Side-chain chemistry of a minibinder against a Devosia acyl-CoA transferase

A surface that mixes exposed hydrophobic side chains with charges and free backbone groups poses a chemical problem: a binder has to cover the greasy parts while replacing the water it strips from the polar ones. The site studied here, on an acyl-CoA transferase from Devosia, was such a surface, built mostly from strands and loops. The target sequence may represent only one domain of the protein. All structures and all effects on binding described here came from computation, and nothing was measured in the laboratory.

Target sequence: MAARKGEQILVALEAVLQAAVPALGRNTPLPEAIDQVLRLLDGPPAQQTEAYLNPPMYEFTMRPFVQIIVVNSDDAARDAAVDTLYQALAAAIAGITDLGGLITDIRPQPPSAAPRELFGMPGMSGAEFDIEIDYWSETTAG

Starting minibinder, 66 residues: SKEEVHTGAVRFPAADGKADARFARFLKQHEAATRRKYPGADIRIDAEKRIEGDNAVYTITTTVRQ

The predicted pose of the binder on its target:
């Protein structure tokens, strides 16, 4: 059974991001002892908009997101590491056109300074950014 | 010989200047889906763009001959 179009997209996106930053994982849990976290998360379910065609095709938008967390007592080194990782990932996304014919558009969003889950922890810096993706599927499962 | 003609439309936001590129990526997928539905057929796909409000609307006419 072939994976849903949305799953194929997330696997392909993961591969592009891992090529730039090999430590990046998809949907990995936060480690007990946090020193660095690099992960792609699937995000909310894709939202369908409709077009009626023969054969039928349905438009979807998904919004996965990336978390970067670095723990280091040296403030400047910590901030520089976050920025370096963000720039590598942003450059990899900027090189995407249609993700092997899977998508119609990809729009990385501006980063926020703090991960949704780990606000305010000492010695920790992070960035989180959403990636908005438009795609079409032949099924309503997306 | 048999001939089927199908029409449909897709819409993309017009304001950001990317509608033609989005349509081209969509159309590649739509053509592939059409060829899967009608294997071996002679397929012609024509498109006409119009701006309607905030959207670029592409009307697609697919002619299938078997």
């Amino acid at each position: 059974m072939a994976a849903r179009k949305g799953e194929q997209i997330l696997v392909a996106l993961e591969a592009v991001l891992q090529a730039a930053v090999p430590a990046l994982g998809r949907n990995t849990p936060l480690p007990e002892a946090i020193d660095q976290v690099l992960r792609l998360l699937d995000g909310p379910p894709a939202q369908q908009t409709e077009a009626y065609l023969n054969p039928p095709m349905y438009e979807f938008t998904m919004r996965p997101f990336v978390q970067i967390i670095v723990v280091n007592s040296d403030d400047a080194a910590r901030d520089a590491a976050v920025d370096t990782l963000y720039q590598a990932l942003a450059a990899a996304i900027a090189g995407i056109t249609d993700l092997g014919g899977l998508i119609t558009d990809i729009r990385p969003q501006p980063p926020s300074a703090a991960p949704r889950e780990l606000f305010g922890m000492p010695g920790m810096s992070g960035a989180e950014f959403d990636i908005e993706i438009d795609y079409w599927s032949e099924t309503t499962a997306g | 010989s048999k001939e089927e003609v199908h029409t449909g439309a897709v819409r993309f936001p017009a304001a950001d200047g990317k509608a033609d590129a989005r349509f081209a990526r969509f159309l590649k997928q739509h053509e592939a889906a059409t060829r899967r539905k009608y294997p071996g057929a002679d397929i012609r796909i024509d498109a006409e763009k119009r701006i309607e409000g905030d959207n670029a609307v592409y009307t697609i006419t697919t002619t299938v001959r078997q």

The starting binder met the target mainly through its first strand and first helix. On the strand, V10 and F12 lay against target W136, and V10 also reached L53. From the helix, F26 rested on target L53, M57 and W136, with H30 also on M57. Binder R25 and Q29 hydrogen-bonded to the backbone of a target loop, R22 and R36 paired with target D105 and E138, and H6, K37 and Y38 formed hydrogen bonds to target N54. A script chose the replacements, and each variant was compared with the parent sequence, meaning the best design up to that point.

R25N, in the binder's helix, reduced predicted binding. The arginine had lain along target D98 and T104 and hydrogen-bonded to the T104 backbone. Asparagine stayed against T104 and bonded to the backbone of target G101 and I103, but it no longer reached D98, and binder Q29 lost its own bond to G101. The new hydrogen bonds apparently did not make up for the long, positively charged side chain, and R25 was retained.

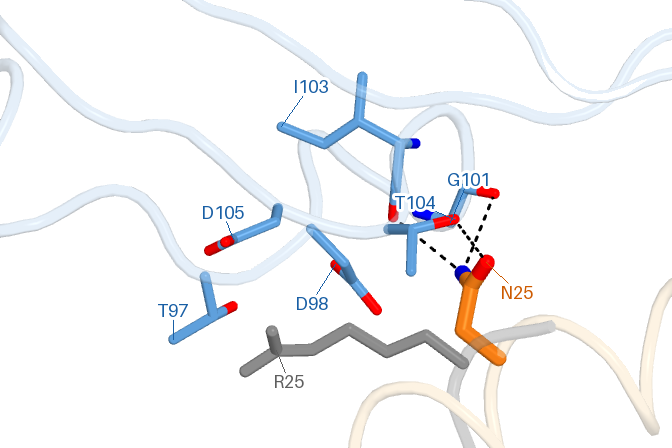
R25N near target D98, G101, I103 and T104, with the old side chain in gray, the new one in orange and target residues in blue. Only one of the repeated predictions is pictured each time, with dashes for its possible hydrogen bonds; the text goes by what most predictions agree on, which may be fewer bonds.

With A14N, in the loop after the binder's first strand, the modelled interaction got stronger. Neither alanine nor asparagine made steady contact with the target. The one difference at the interface was that binder R22 no longer sat close to the similarly charged target R107. Relief of that repulsion or a change in loop shape may have helped, but the contacts did not establish a cause. N14 became part of the parent sequence.

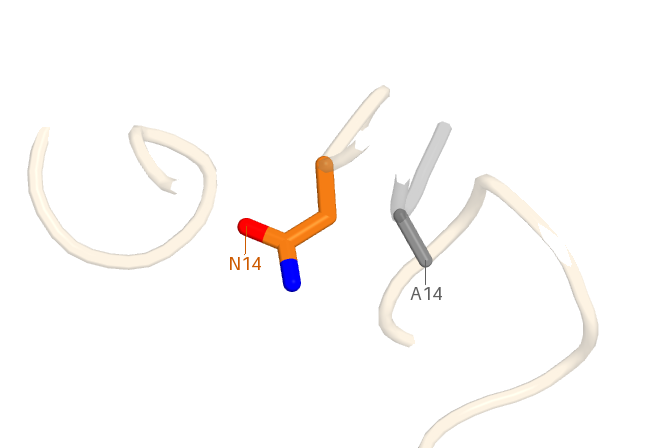
A14N, with no target residue close enough to be drawn.

The helix variant Q29Y scored far below the parent sequence. Glutamine had hydrogen-bonded to target K5 and the G101 backbone. Tyrosine bonded to the backbone of target G101, L102 and I103 and leaned on T104 and W136, but gave up K5, while binder Y38 lost its bond to target N54. A rigid ring may have been accommodated only by disturbing the fit elsewhere, so that a busier side chain made a poorer interface. Q29 stayed.

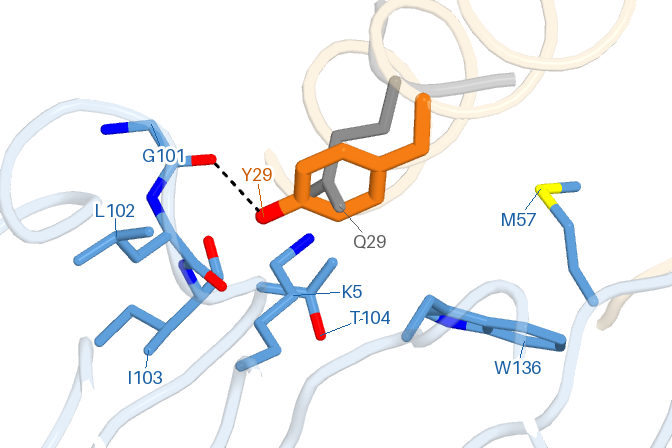
Q29Y among target K5, G101, L102, I103, T104 and W136.

Predicted binding fell sharply with F26E, also in the helix. The phenylalanine had covered the hydrophobic patch formed by target L53, M57 and W136. The variant could not be placed on the target with confidence, so there were no new contacts to interpret. Glutamate removed the ring and brought a charge that would be costly to bury, and either could have contributed. It was discarded.

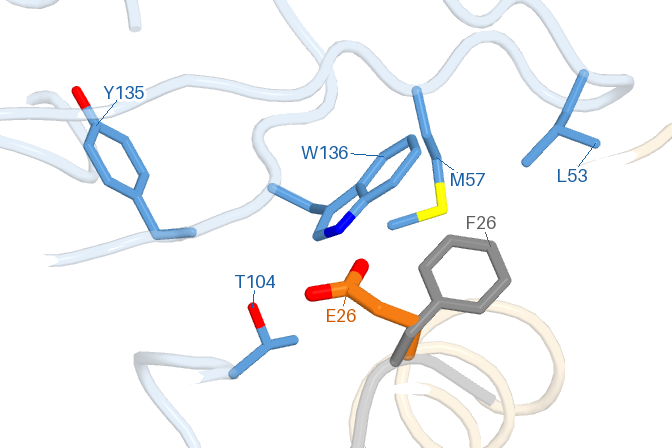
F26E laid onto the earlier design's pose, near target L53, M57 and W136.

R25E and Q29A together made the modelled interaction much weaker. Glutamate still lay against target D98 and T104, but it lacked the arginine's backbone hydrogen bond and put a negative charge beside the acidic D98. Alanine lost the bonds to target K5 and G101 and only grazed M57. Charge repulsion and lost hydrogen bonds were both plausible costs, and their shares could not be separated. Neither replacement was kept.

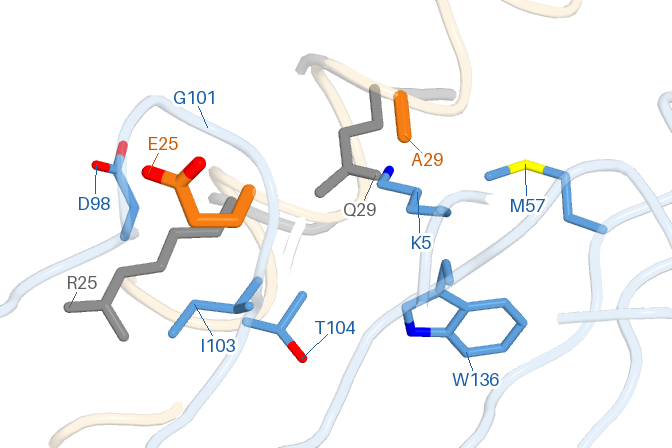
R25E and Q29A with target K5, M57, D98, G101 and T104.

G8W, on the binder's first strand, scored below the parent sequence. Glycine had hardly met target L53, whereas tryptophan lay against both Y52 and L53. Binder V10 and F26 left L53, and F26, H30 and I60 picked up Y52. The added hydrophobic contact brought no net benefit, possibly because a bulky side chain hindered the close approach of this strand. The glycine remained.

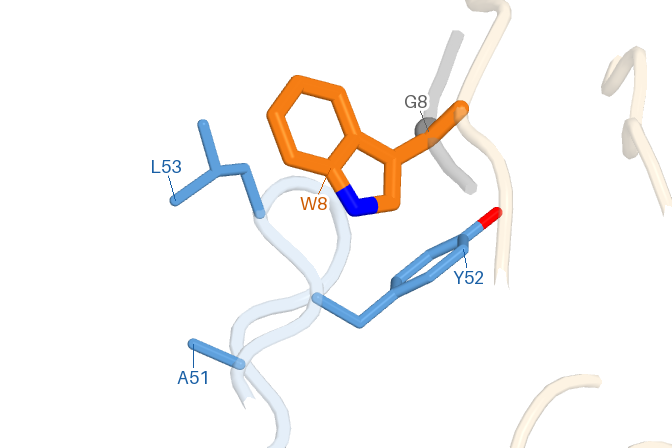
G8W beside target A51, Y52 and L53.

Predicted binding was essentially unchanged by H6Q, on the same strand. Histidine had both touched and hydrogen-bonded to target N54, and glutamine kept only the touch. That bond therefore seemed dispensable, perhaps because binder K37 and Y38 also engaged N54. Binder F26 again traded target L53 for Y52, as it had in several weaker variants, so that shift alone was a poor guide to the outcome. The parent sequence kept H6.

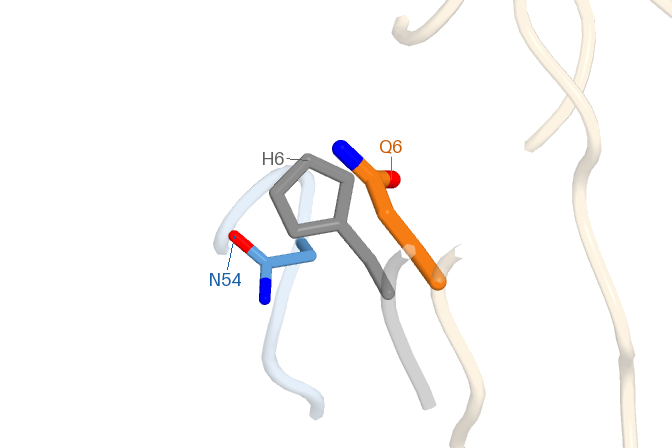
H6Q next to target N54.

The pair R22K and R36K, both in the helix, improved predicted binding. K22 preserved the arginine's packing and salt bridge with target D105, and K36 preserved the salt bridge with target E138. The only new feature was a nominally unfavorable one, binder D16 coming near the likewise acidic D105. The contacts thus did not explain the gain, and neither lysine could be credited alone, although lysine evidently sufficed for both charge pairs. Both were carried into the parent sequence.

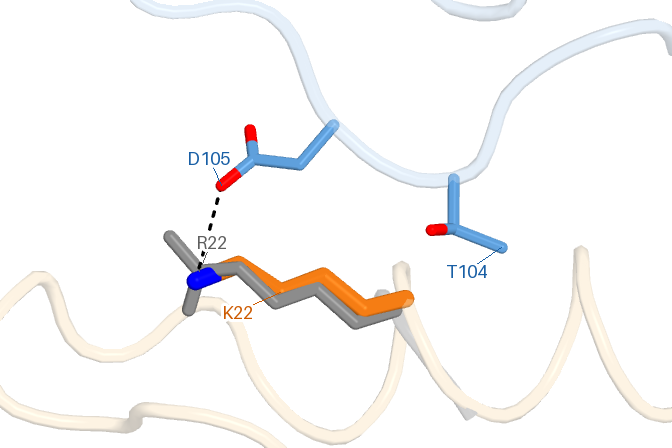
The R22K replacement beside target T104 and D105.

F26M left the modelled interaction much weaker. No reliable pose emerged to replace the one in which the helix's phenylalanine rested on target L53, M57 and W136. Methionine is uncharged and hydrophobic, so buried charge could not be the general explanation for losses at this position. The broad, rigid face of the ring was the likelier requirement, and F26 was retained.

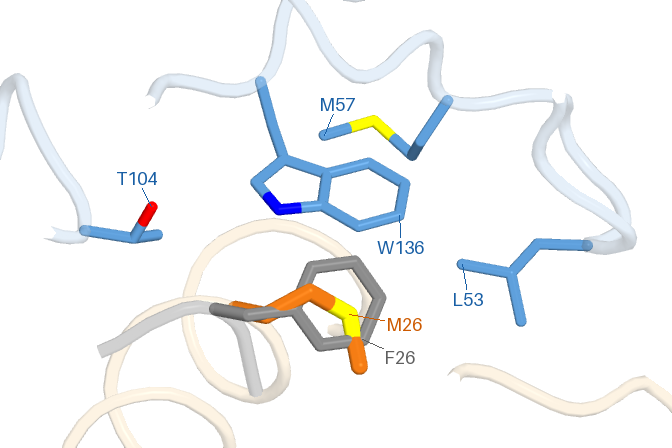
F26M with target L53, M57, T104 and W136.

R25F, in the helix, scored far below the parent sequence. The ring settled against target G101, I103 and T104, but could not supply the arginine's hydrogen bond to the T104 backbone and did not contact D98. Binder Q29 lost its bond to G101, and binder K22 came near the positive target R107. A new salt bridge from binder K18 to target D105 did not rescue the variant. Bulk without polar groups seemed ill suited to this loop, and the arginine stayed.

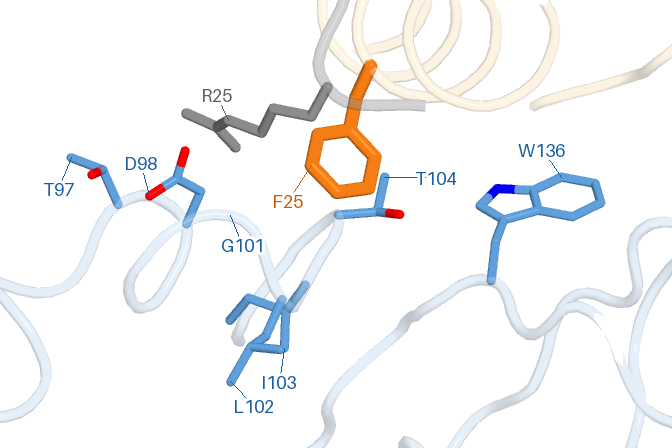
R25F near target D98, G101, I103 and T104.

A9V, on the first strand, made no appreciable difference to predicted binding. Alanine and valine alike only brushed target Y52 and L53, and the other contacts held. Neighboring side chains on a strand point in opposite directions, so with V10 facing the target, position 9 probably faced away. The replacement was not adopted.

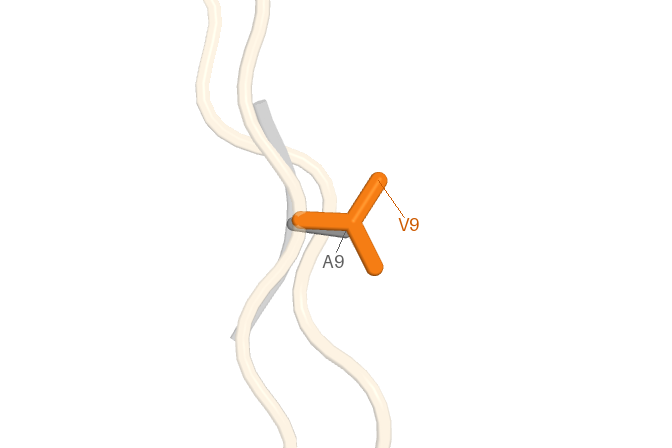
A9V, with no target residue near enough to appear.

Combining G8F on the strand with K22N in the helix greatly reduced predicted binding. In the parent sequence, G8 had just skimmed target Y52 and L53, while K22 lay against target D105 in a salt bridge. The variant yielded no trustworthy placement. Crowding at position 8 would agree with the G8W result, and a neutral asparagine could not maintain the salt bridge, but the loss could not be assigned to either replacement. Both were dropped.

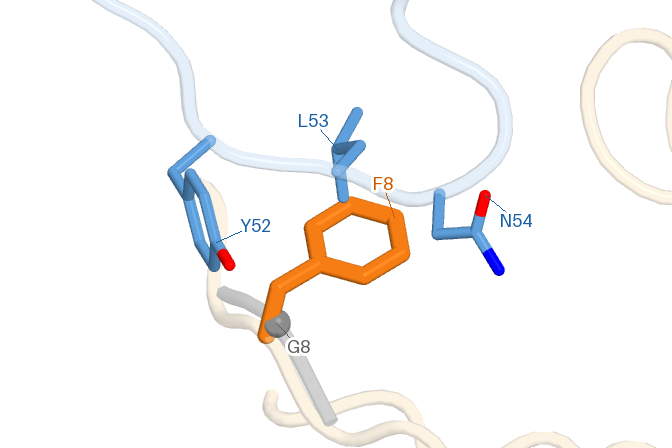
G8F superposed on the earlier design's pose, beside target Y52, L53 and N54.

With V10L on the strand and Q29A in the helix, the modelled interaction got weaker. Leucine held on to target W136 and exchanged L53 for Y52, while binder F12 came off W136. Alanine again gave up the hydrogen bonds to target K5 and G101 for a marginal touch on M57, and binder Y38 lost its bond to target N54. Both variants containing Q29A had scored below their parents, which was consistent with a useful glutamine, but alanine had not been tried alone. V10 and Q29 remained.

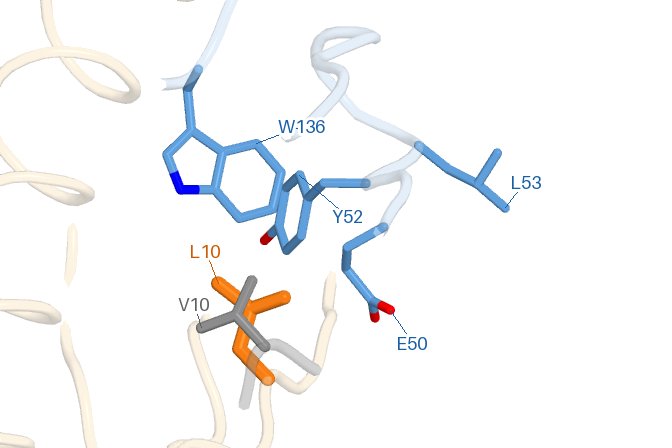
V10L with target E50, Y52, L53 and W136.

F26N scored far below the parent sequence. The small polar amide took the place of the ring that the helix had presented to target L53, M57 and W136, and the resulting complex was too uncertain to analyze. Charged, flexible hydrophobic and neutral polar side chains had now given the same result, which pointed to the phenylalanine itself as an anchor. It stayed in the parent sequence.

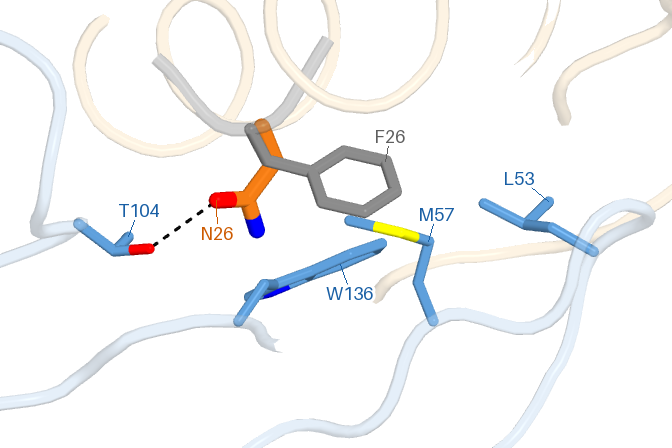
F26N near target L53, M57, T104 and W136.

Predicted binding dropped steeply with R25S. Serine scarcely reached from the helix to target I103 and T104, leaving behind the arginine's contact with D98 and its bond to the T104 backbone. As with R25F, binder K18 paired with target D105, K22 approached target R107 and Q29 lost G101. Similar changes from a small and a large side chain suggested that the absence of arginine mattered more than the size of its substitute. R25 was kept.

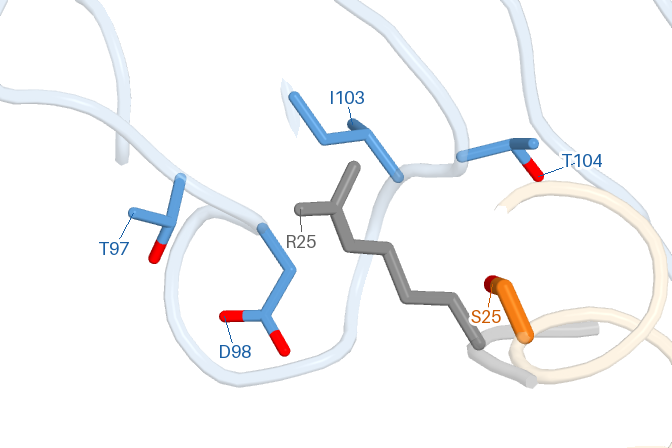
R25S with target T97, D98, I103 and T104.

A9L scored about level with the parent sequence. Leucine made no more than the glancing contact with target Y52 and L53 that alanine had, and the loss of packing between binder A33 and target E138 had no evident cost. Together with A9V, this suggested that the strand tolerated hydrophobic bulk here without using it. Alanine remained.

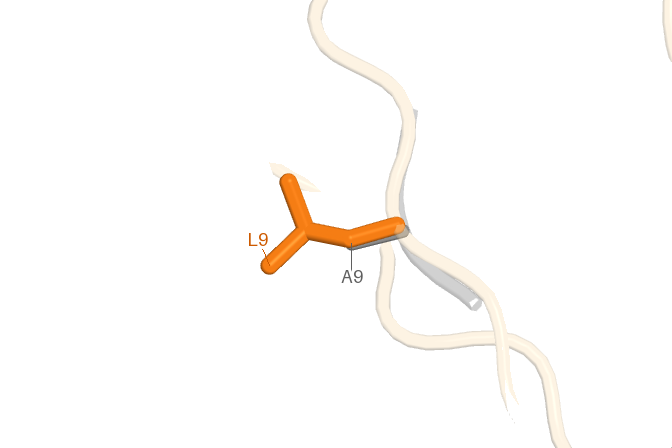
A9L, with no target residue within drawing range.

H30F, one helical turn from F26, strengthened the modelled interaction. Histidine had rested on target M57 alone, whereas phenylalanine spanned Y52, P55 and M57. The backbone of binder G8 gained a hydrogen bond to target Y52, V10 moved onto Y52 and A33 met P55. In exchange, V10 and F26 left target L53 and F12 left W136. A larger, nonpolar ring plausibly suited the surrounding tyrosine, proline and methionine better than the polar imidazole, and may have helped seat the strand. F30 joined the parent sequence.

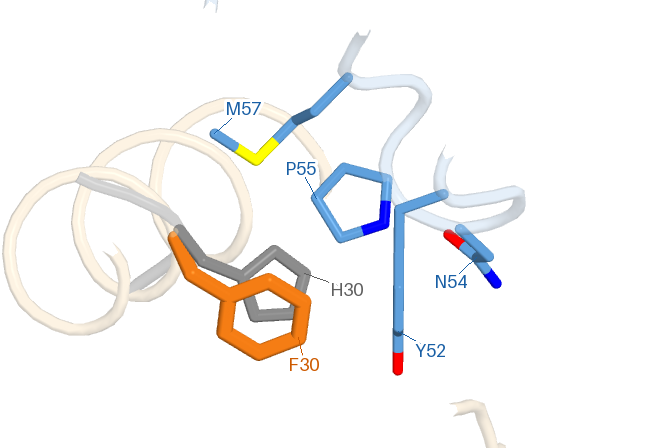
H30F among target Y52, N54, P55 and M57.

F12V on the strand, combined with the reversal F30H, reduced predicted binding. F12 had by then been lying on target T104, and valine made no lasting contact. H30 fell back to target M57 alone, the G8 backbone bond to Y52 disappeared, and binder V10 and F26 returned to target L53. Undoing H30F could have been enough to explain the decline, so the cost of F12V remained uncertain. The parent sequence kept both phenylalanines.

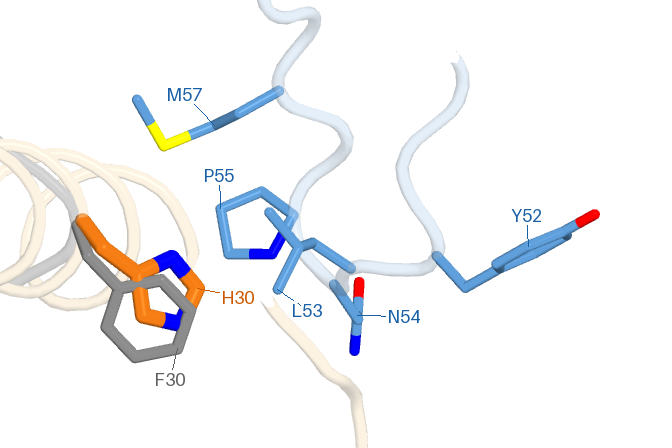
F30H with target Y52, L53, N54, P55 and M57.

The helix variant F30I scored below the parent sequence. Isoleucine touched the same target residues as phenylalanine, namely Y52, P55 and M57. However, the G8 backbone bond to Y52 was lost, binder F12 left target T104, and binder F26 slipped from M57 toward Y52. Hydrophobicity alone was apparently insufficient, and the flat ring probably positioned its neighbors better than a branched side chain did. F30 stayed.

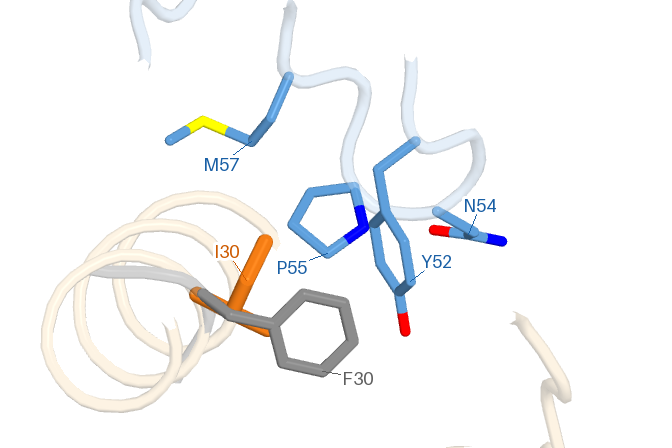
F30I beside target Y52, N54, P55 and M57.

The best design overall carried A14N, R22K, H30F and R36K. It scored far above the starting binder, and its interface was predicted with confidence.

Final sequence: SKEEVHTGAVRFPNADGKADAKFARFLKQFEAATRKKYPGADIRIDAEKRIEGDNAVYTITTTVRQ

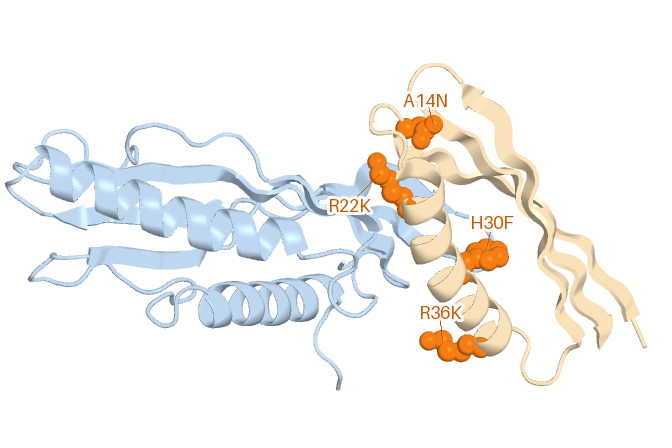
The whole final complex, with the target in pale blue, the binder in pale orange and the side chains that differ from the start as orange spheres.

For this target, the predictions favored a pair of phenylalanines on one face of the binder's helix, with F26 on target M57 and W136 and F30 across Y52, P55 and M57. Position 26 was especially intolerant, although no other aromatic residue was tried there. Beside this core, they favored arginine at position 25, reaching target D98 and the T104 backbone, and glutamine at position 29, bonding to target K5. Lysines at positions 22 and 36 suited the acidic target residues D105 and E138, and asparagine was preferred to alanine at position 14 for reasons that stayed unclear. On the strand, glycine at position 8 lay close enough for a backbone bond to target Y52. Binder V10, F12, K37 and Y38 also contacted the target but were never replaced on their own, while positions 6 and 9 tolerated the replacements tried. The predictions argued against giving up either helix phenylalanine, putting short, acidic or purely hydrophobic side chains at position 25, and adding bulky rings at positions 8 and 29, even where those rings made extra contacts.